The target is large ribosomal subunit protein uL30.

Target sequence: MEGVEEKKKEVPAVPETLKKKRRNFAELKIKRLRKKFAQKMLRKARRKLIYEKAKHYHKEYRQMYRTEIRMARMARKAGNFYVPAEPKLAFVIRIRGINGVSPKVRKVLQLLRLRQIFNGTFVKLNKASINMLRIVEPYIAWGYPNLKSVNELIYKRGYGKINKKRIALTDNALIARSLGKYGIICMEDLIHEIYTVGKRFKEANNFLWPFKLSSPRGGMKKKTTHFVEGGDAGNREDQINRLIRRMN

Starting nanobody, numbered sequentially rather than by an antibody scheme: QVQLVESGGGLVQPGGSLRLSCAASGFTLSLNTLGWFRQDPGKEREFVAALAFADGSTAYADSVKGRFTISRDNAKNTLYLQMNNPKPEDTAVYYCARSRSLRVYYSPGEYDYWGQGTQVTVSS

Backbone model:
Amino acid sequence: MEGVEEKKKEVPAVPETLKKKRRNFAELKIKRLRKKFAQKMLRKARRKLIYEKAKHYHKEYRQMYRTEIRMARMARKAGNFYVPAEPKLAFVIRIRGINGVSPKVRKVLQLLRLRQIFNGTFVKLNKASINMLRIVEPYIAWGYPNLKSVNELIYKRGYGKINKKRIALTDNALIARSLGKYGIICMEDLIHEIYTVGKRFKEANNFLWPFKLSSPRGGMKKKTTHFVEGGDAGNREDQINRLIRRMN
Amino acid sequence: QVQLVESGGGLVQPGGSLRLSCAASGFTLSLNTLGWFRQDPGKEREFVAALAFADGSTAYADSVKGRFTISRDNAKNTLYLQMNNPKPEDTAVYYCARSRSLRVYYSPGEYDYWGQGTQVTVSS
């Protein structure tokens, strides 16, 4: 009878099975917590990097402004005529619709990605793009956007081309996935690349969906006449920033 | 600040020559058009010649075509009007003007900045 009582040993399968489930759950919990902590640290490091980039850009923008003012003052004191640096960046707004547009003008507007009235795009100024602007000049209002205008356009109306879709730029991750290979990981990097016309301007600008602006508050005077004659067409230089404010 | 300063005016005899200069400052010439206009007292300003800096295209009034030549010196930021074989009817105050357009326009209304002018007198 003693050997039979020894056979009534507790069955280890039931307690062992429960112990195994508890270990697996604990291991999964620890793995989940480690992943959560790693992601938290990555997010924290990314936020710090973005903050330092923005701080650096602010100093850069301030220095650019101070240098321009200093150079203008030095030239004037030396009795020389001041000539500002050639603009590198334009913002171009389509102000005339599709009726009566010649094939040549239509093709250039398409190349500028101005397919609808009140679409707006940034353009790097060079010989080729200036020739395009000349062809379409009666159909556009354009000029030299300042930092405030670039910033406000991208923050308020900035959309990216992501998987062939128009996606609002609500999260820096959207920018980083598409442009991270060029060192553009946040909104501030994107604004800087556009404003300064950097090495990756083409890639950054192609990522940006053409801006869809509202009709200008206070209306347009005459769409078919050049700005100098009291119309709205043509180069407005720095006054494009007033028009942007009315349409953004 | 945009400034246009004309120089080189004066008295010239018919068949002679005179060269007007327009020194520009405060804007980028490469994206603008500079033009020469002239005005008799009591009359409207008349187009003489213009140069669009973006593509180098020029235009001349029919009355000066073949006699006047417009040119530029980018290093000096200066526009020139070479007046060859001037006639008494070319006597006027000559103005340099700037347009923000990439194209040449003939109407004075397309020009937003004007110099003070320089007198050219062709003796008869």
């Amino acid at each position: 009878m003693e050997g039979v009582e020894e056979k009534k040993k507790e069955v280890p399968a039931v307690p062992e099975t429960l112990k195994k489930k508890r270990r697996n759950f604990a291991e999964l919990k620890i793995k989940r917590l480690r992943k959560k902590f790693a992601q938290k640290m990555l997010r924290k490091a990314r936020r710090k990097l973005i903050y330092e980039k923005a701080k650096h850009y602010h100093k850069e923008y301030r220095q650019m402004y101070r240098t321009e003012i200093r150079m203008a003052r030095m030239a004037r004191k030396a009795g020389n005529f001041y000539v500002p640096a050639e603009p590198k960046l334009a913002f171009v707004i389509r102000i005339r619709g599709i009726n009566g547009v010649s094939p040549k003008v239509r093709k250039v507007l398409q190349l500028l990605r101005l397919r609808q009235i009140f679409n707006g795009t940034f353009v790097k100024l060079n010989k080729a793009s200036i020739n395009m602007l000349r062809i379409v000049e009666p159909y556009i209002a354009w000029g030299y956007p300042n930092l405030k205008s670039v910033n406000e356009l991208i923050y308020k109306r900035g959309y990216g081309k992501i998987n062939k879709k128009r996606i609002a730029l609500t999260d820096n991750a959207l920018i980083a996935r598409s442009l991270g290979k060029y060192g553009i990981i946040c909104m501030e990097d994107l604004i800087h690349e556009i404003y300064t016309v950097g090495k990756r301007f083409k890639e950054a600008n192609n990522f940006l969906w053409p801006f869809k602006l509202s009709s200008p508050r206070g209306g347009m005077k005459k769409k078919t006449t050049h700005f100098v004659e009291g119309g709205d067409a043509g180069n407005r230089e720095d006054q494009i920033n007033r028009l942007i404010r009315r349409m953004n | 600040q945009v400034q246009l300063v004309e120089s080189g005016g004066g008295l010239v005899q018919p068949g002679g020559s005179l060269r007007l200069s327009c020194a520009a400052s405060g804007f980028t010439l490469s994206l603008n058009t500079l033009g020469w206009f002239r005005q008799d007292p009591g009359k409207e300003r008349e187009f003489v010649a213009a140069l669009a800096f973006a593509d180098g295209s020029t235009a001349y009034a029919d009355s000066v075509k073949g006699r006047f030549t417009i040119s530029r010196d980018n290093a000096k930021n200066t526009l020139y009007l070479q007046m060859n074989n001037p006639k008494p009817e070319d006597t006027a105050v000559y103005y340099c003007a700037r347009s923000r357009s990439l194209r040449v326009y003939y109407s004075p209304g397309e020009y937003d900045y004007w110099g003070q002018g320089t007198q050219v007198t062709v003796s008869s």

All structures and changes in binding described here are computed predictions, not measurements.

## Mutant 1

In the starting nanobody's CDR3, Arg100 lies against target Phe227, Asn235 and Glu237 and hydrogen-bonds to the Arg236 backbone, while Ser101 hydrogen-bonds to target Glu137. What does R100K+S101Y do?

Prediction: The pair is strongly deleterious, so the starting design remains the current lead. No reliable pose emerges. Lysine may not reproduce arginine's contacts, or tyrosine may crowd serine's site.

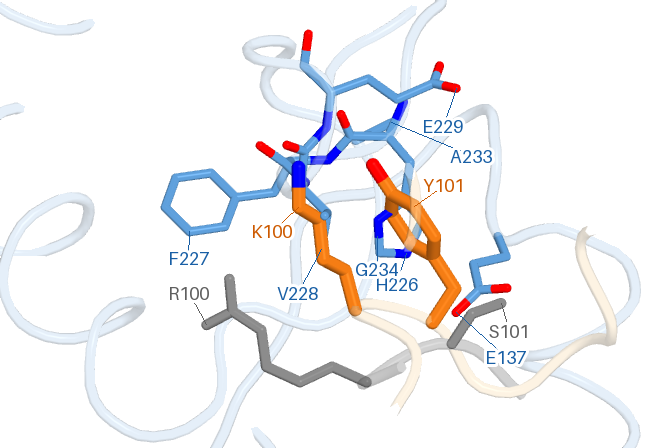
R100K+S101Y overlaid on the earlier pose near target Glu137 and Phe227, with old side chains gray, new ones orange and target residues blue. Each close-up shows one of several predicted models, with close polar atoms joined by dashes; the description keeps to bonds found in a majority of the models.

## Mutant 2

R100L+E110N replaces the same arginine and CDR3's Glu110, which sits near the like-charged target Glu229. How does removing both charges play out?

Prediction: It is strongly deleterious, and the nanobody cannot be placed confidently. Losing Arg100's polar contacts plausibly outweighs any relief from repulsion.

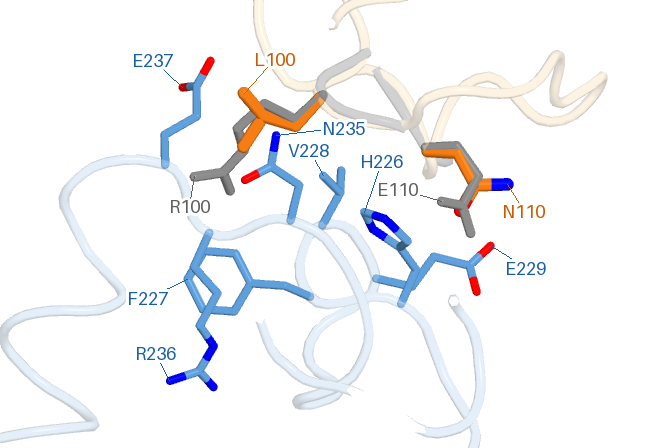
R100L+E110N on the earlier pose, near target Glu229 and Glu237.

## Mutant 3

CDR2's Ala54 grazes target Ile130. CDR3's Leu102 nestles among target Ile130, Leu133, Arg134 and Trp142, its backbone hydrogen-bonding to Glu137. What follows from A54M+L102Q?

Prediction: A strongly deleterious effect, with no dependable complex. Polar glutamine probably suits this largely hydrophobic patch poorly, though methionine's bulk could contribute.

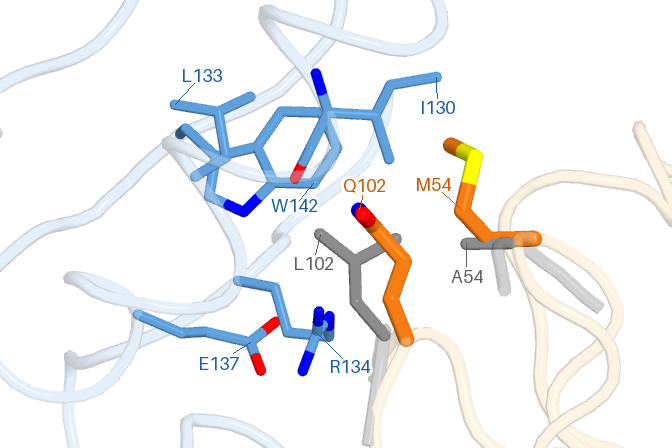
A54M+L102Q on the earlier pose, beside target Ile130, Leu133 and Trp142.

## Mutant 4

CDR1's Leu31 contacts target Pro87, Ile130 and Tyr144. CDR3's Arg103 rests on target Pro138 and hydrogen-bonds to the Arg134 backbone. How does L31T+R103K fare?

Prediction: This mutant is strongly deleterious, its binding mode unresolved. Threonine may underfill leucine's hydrophobic site, and lysine may miss the backbone bond.

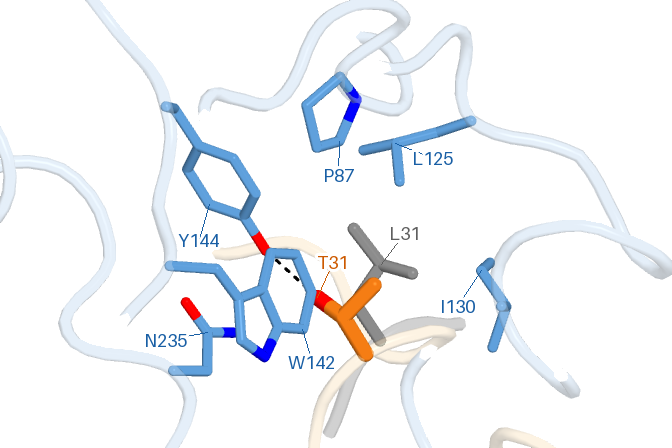
L31T among target Pro87, Ile130 and Tyr144.

## Mutant 5

In CDR3, Arg98 forms a salt bridge with target Glu237, and Tyr105 skims target Glu137 and His226. What is the effect of R98A+Y105H?

Prediction: The combination is strongly deleterious and yields no trustworthy pose. Alanine cannot keep the salt bridge, a likely cost, although histidine's share is unknown.

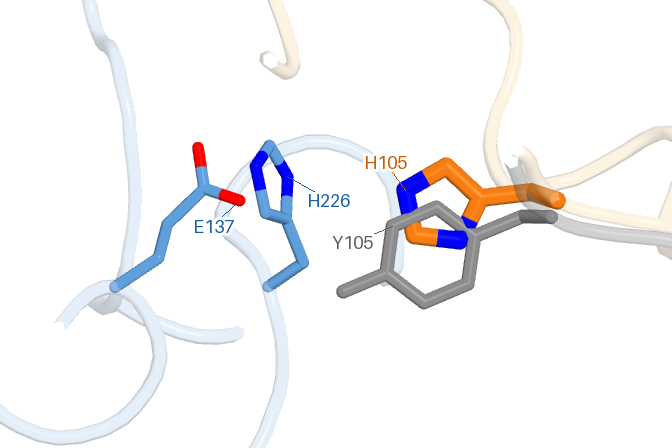
Y105H on the earlier pose, near target Glu137 and His226.

## Mutant 6

CDR1's Ser30 hydrogen-bonds to target Glu86, and CDR3's Ser107 just reaches target Glu229. What happens with S30R+S107R?

Prediction: The pair is beneficial, and this mutant becomes the current lead. Arg30 lies against target Glu86 and Ile130, while Arg107 forms a salt bridge with target Glu229. Long, positive side chains seem to complement these acidic sites, though neither mutation can be credited alone.

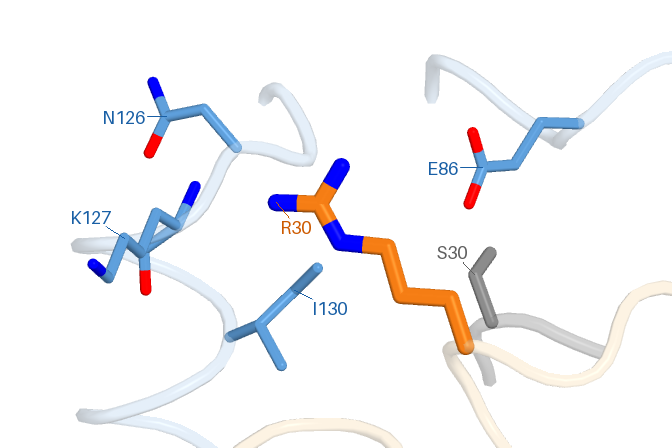
S30R beside target Glu86 and Ile130.

## Mutant 7

R30L+Y111L replaces the new arginine at target Glu86 and Ile130, along with CDR3's Tyr111, which brushes target Val228. What do two leucines do?

Prediction: Together they are strongly deleterious, leaving the docking uncertain. Leucine offers target Glu86 no polar partner, and the nanobody's Tyr111 might help support its own loop.

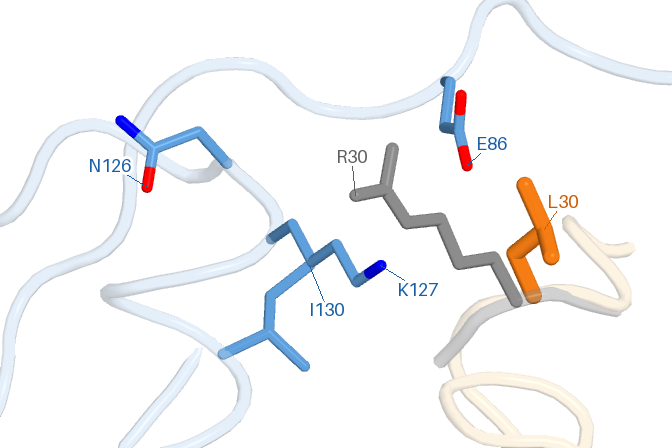
R30L on the earlier pose, near target Glu86 and Ile130.

## Mutant 8

CDR2's Asp55 forms a salt bridge with target Arg134. What if it changes along with the nanobody's Arg30, in R30W+D55T?

Prediction: The result is strongly deleterious, without a credible pose. Both positions lose a charge complementary to the target, which may explain it, and tryptophan could also be too bulky.

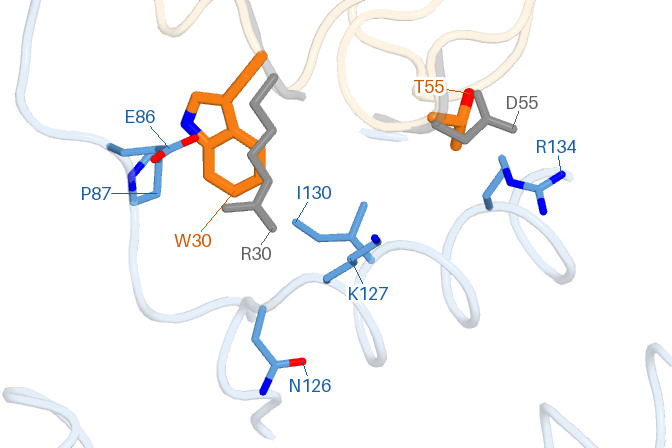
R30W+D55T on the earlier pose, near target Glu86 and Arg134.

## Mutant 9

In the current lead, CDR1's Gly26 lightly contacts target Tyr82 and Pro84, as Tyr111 does target Val228. How does G26N+Y111M compare?

Prediction: It is strongly deleterious, and no clear placement emerges. Such slight contacts do not explain this; altered loop shape is one possibility.

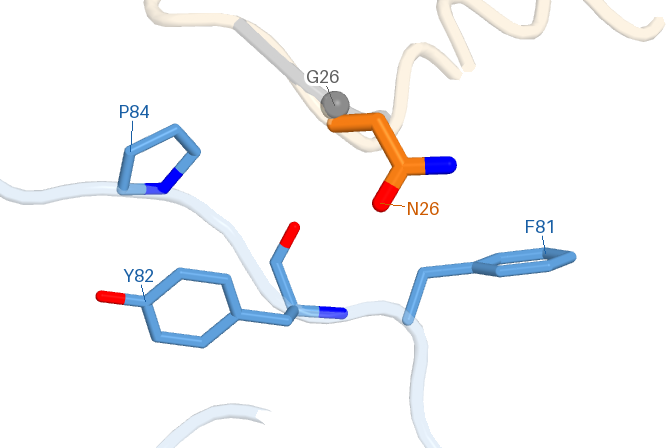
G26N on the earlier pose, beside target Phe81, Tyr82 and Pro84.

## Mutant 10

The nanobody's Arg103 now hydrogen-bonds to the backbones of target Arg134 and Ile135 and touches Pro138, while its Arg107 pairs with target Glu229. What does R103Q+R107Y do?

Prediction: The change is roughly neutral, and the current lead stays. Gln103 contacts target Arg134 and keeps that backbone bond, whereas Tyr107 finds no steady partner. This suggests that hydrogen bonding matters more than charge at 103, and that the salt bridge at 107 is dispensable.

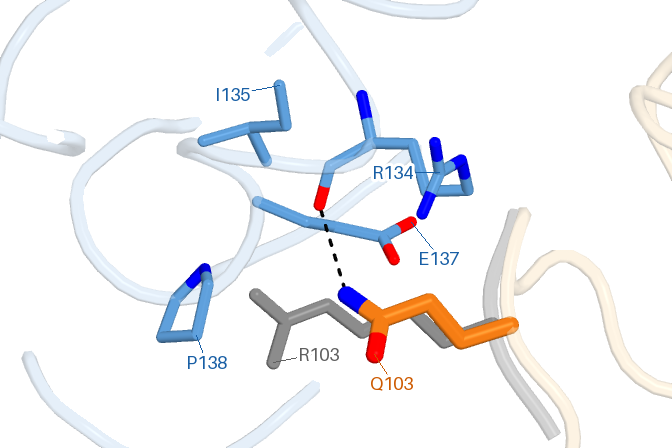
R103Q beside target Arg134, Ile135 and Pro138.

## Mutant 11

In CDR3, Arg98 pairs with target Glu237 and Asp112 leans on target Val228. What comes of R98H+D112I?

Prediction: These mutations are strongly deleterious, with no reliable structure to inspect. Histidine, shorter and mostly uncharged, probably loses the salt bridge, though isoleucine may also interfere.

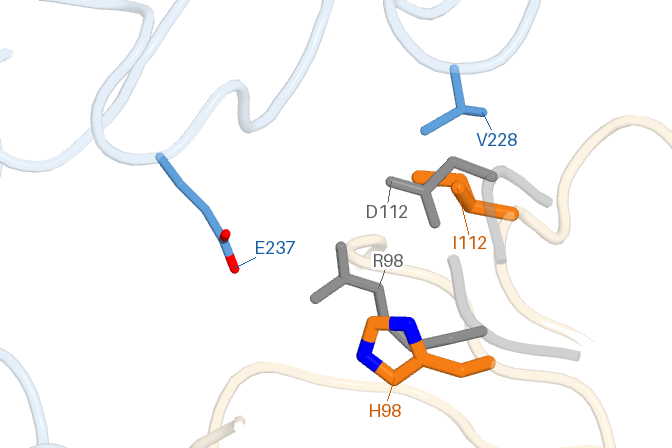
R98H+D112I near target Val228 and Glu237.

## Mutant 12

CDR1's Asn32 grazes target Glu237, with which the nanobody's Arg100 now forms a salt bridge alongside its other contacts. How does N32G+R100G fare?

Prediction: The two glycines are strongly deleterious, and the pose is uncertain. They remove arginine's broad contact surface and may loosen both loops.

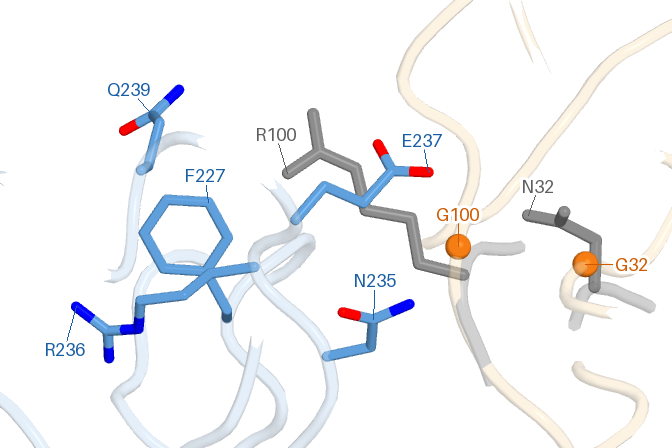
N32G+R100G near target Phe227, Asn235 and Glu237.

## Mutant 13

The nanobody's Leu31 sits against target Pro87, Ile130 and Tyr144, and its Ser101 hydrogen-bonds to target Glu137. What about the conservative pair L31I+S101T?

Prediction: Even this is strongly deleterious, giving no convincing complex. Both replacements branch next to the backbone, so at least one site may be sensitive to shape.

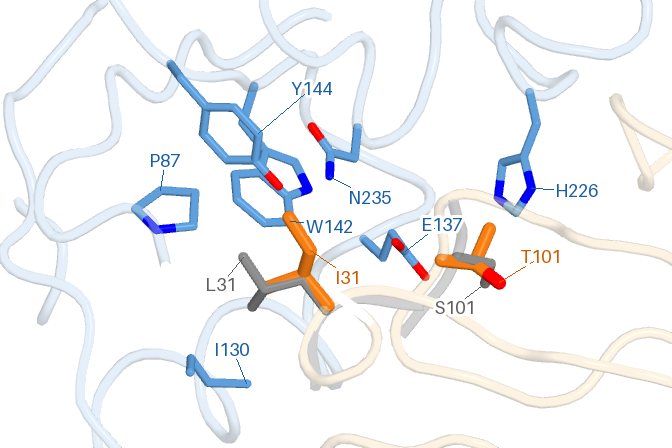
L31I+S101T on the earlier pose, near target Pro87, Glu137 and Tyr144.

## Mutant 14

R30L+Y111N revisits the nanobody's Arg30, against target Glu86 and Ile130, and its Tyr111, at the edge of target Val228. What happens with a polar residue at 111?

Prediction: The outcome is again strongly deleterious, with the placement unresolved. R30L is shared with mutant 7, but both also lose Tyr111, as does mutant 9, so either position could be responsible.

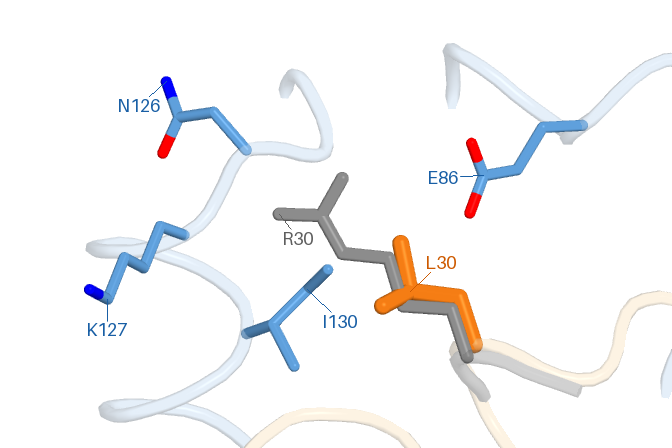
R30L on the earlier pose, beside target Glu86, Lys127 and Ile130.

## Mutant 15

The nanobody's Asp55 pairs with target Arg134, and its Glu110 touches target His226 close to Glu229. What does neutralizing both through D55N+E110A do?

Prediction: It is strongly deleterious, and no dependable pose results. Asparagine keeps aspartate's size, so the lost salt bridge is a plausible cause, although Glu110 may matter too.

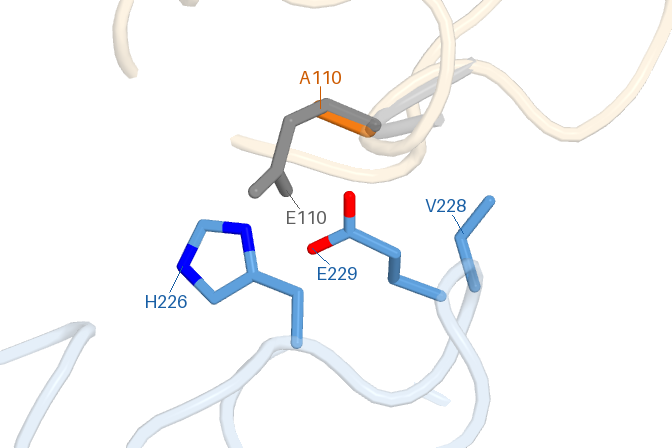
E110A on the earlier pose, near target His226 and Glu229.

## Mutant 16

In CDR3, Tyr105 now rests on target His226, and Gly109 skims target Val228 and Glu229. What follows from Y105Q+G109E?

Prediction: The pair is strongly beneficial, making this mutant the current lead. Gln105 has no steady target contact, and Glu109 only skims the same two residues. Elsewhere, the nanobody's Arg100 gains a hydrogen bond to the target's Asn235 backbone, while its Asp112 comes near the like-charged target Glu237. The mutated residues' contacts do not explain the gain; CDR3 may settle differently.

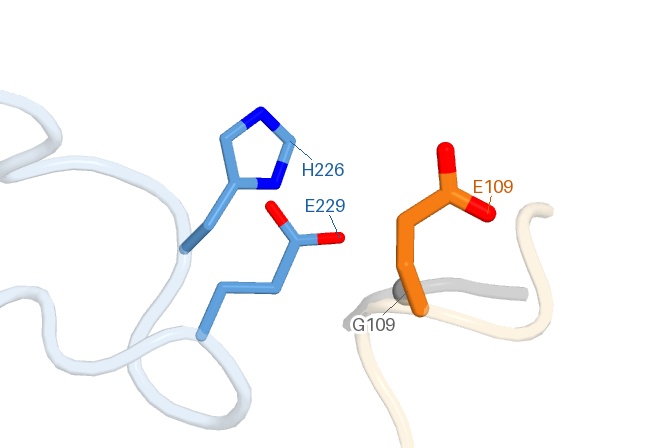
G109E near target His226 and Glu229.

## Mutant 17

The nanobody's Leu31 still meets target Pro87, Ile130 and Tyr144, and its Arg100 meets target Phe227, Asn235 and Glu237. How does L31M+R100F compare?

Prediction: This mutant is strongly deleterious and is not kept. Its pose is unclear, but phenylalanine lacks arginine's charge and hydrogen-bond donors, and methionine may fit leucine's site less snugly.

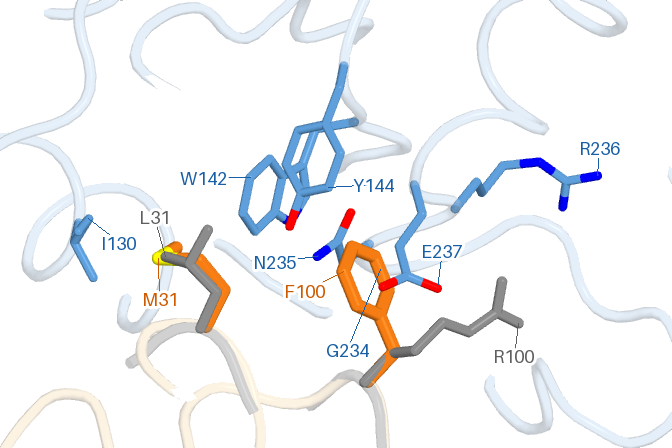
L31M+R100F on the earlier pose, near target Ile130, Tyr144, Asn235 and Glu237.

## What the predictions favor

The best design is mutant 16, carrying S30R+Y105Q+S107R+G109E. It is predicted to bind far better than the start, with moderate confidence in the modelled interface.

Final sequence: QVQLVESGGGLVQPGGSLRLSCAASGFTLRLNTLGWFRQDPGKEREFVAALAFADGSTAYADSVKGRFTISRDNAKNTLYLQMNNPKPEDTAVYYCARSRSLRVQYRPEEYDYWGQGTQVTVSS

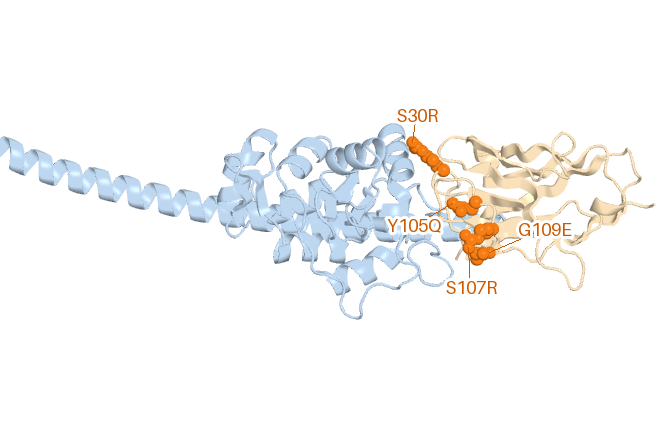
The final complex, with the target pale blue, the nanobody pale orange and side chains that differ from the start as orange spheres.

Because mutations come in pairs, preferences at single positions are inferences. The predictions favor leucines at nanobody positions 31 and 102, covering the hydrophobic surface around target Ile130. They also favor complementary charges: nanobody Arg30, Asp55 and Arg98 form salt bridges with target Glu86, Arg134 and Glu237, respectively.

In CDR3, they favor arginine at 100 against target Phe227, Asn235 and Glu237, a small serine at 101 for target Glu137, and a hydrogen-bond donor at 103, arginine or glutamine, for the target's Arg134 backbone. The nanobody's Gln105 and Glu109 are favored together despite little direct contact.

The changes to avoid are replacing Arg100, neutralizing those three salt bridges, and reshaping or adding polarity to the two leucines. Light contact is no guarantee that a position is free to vary, since every mutant lacking the nanobody's Tyr111 is predicted to be strongly deleterious.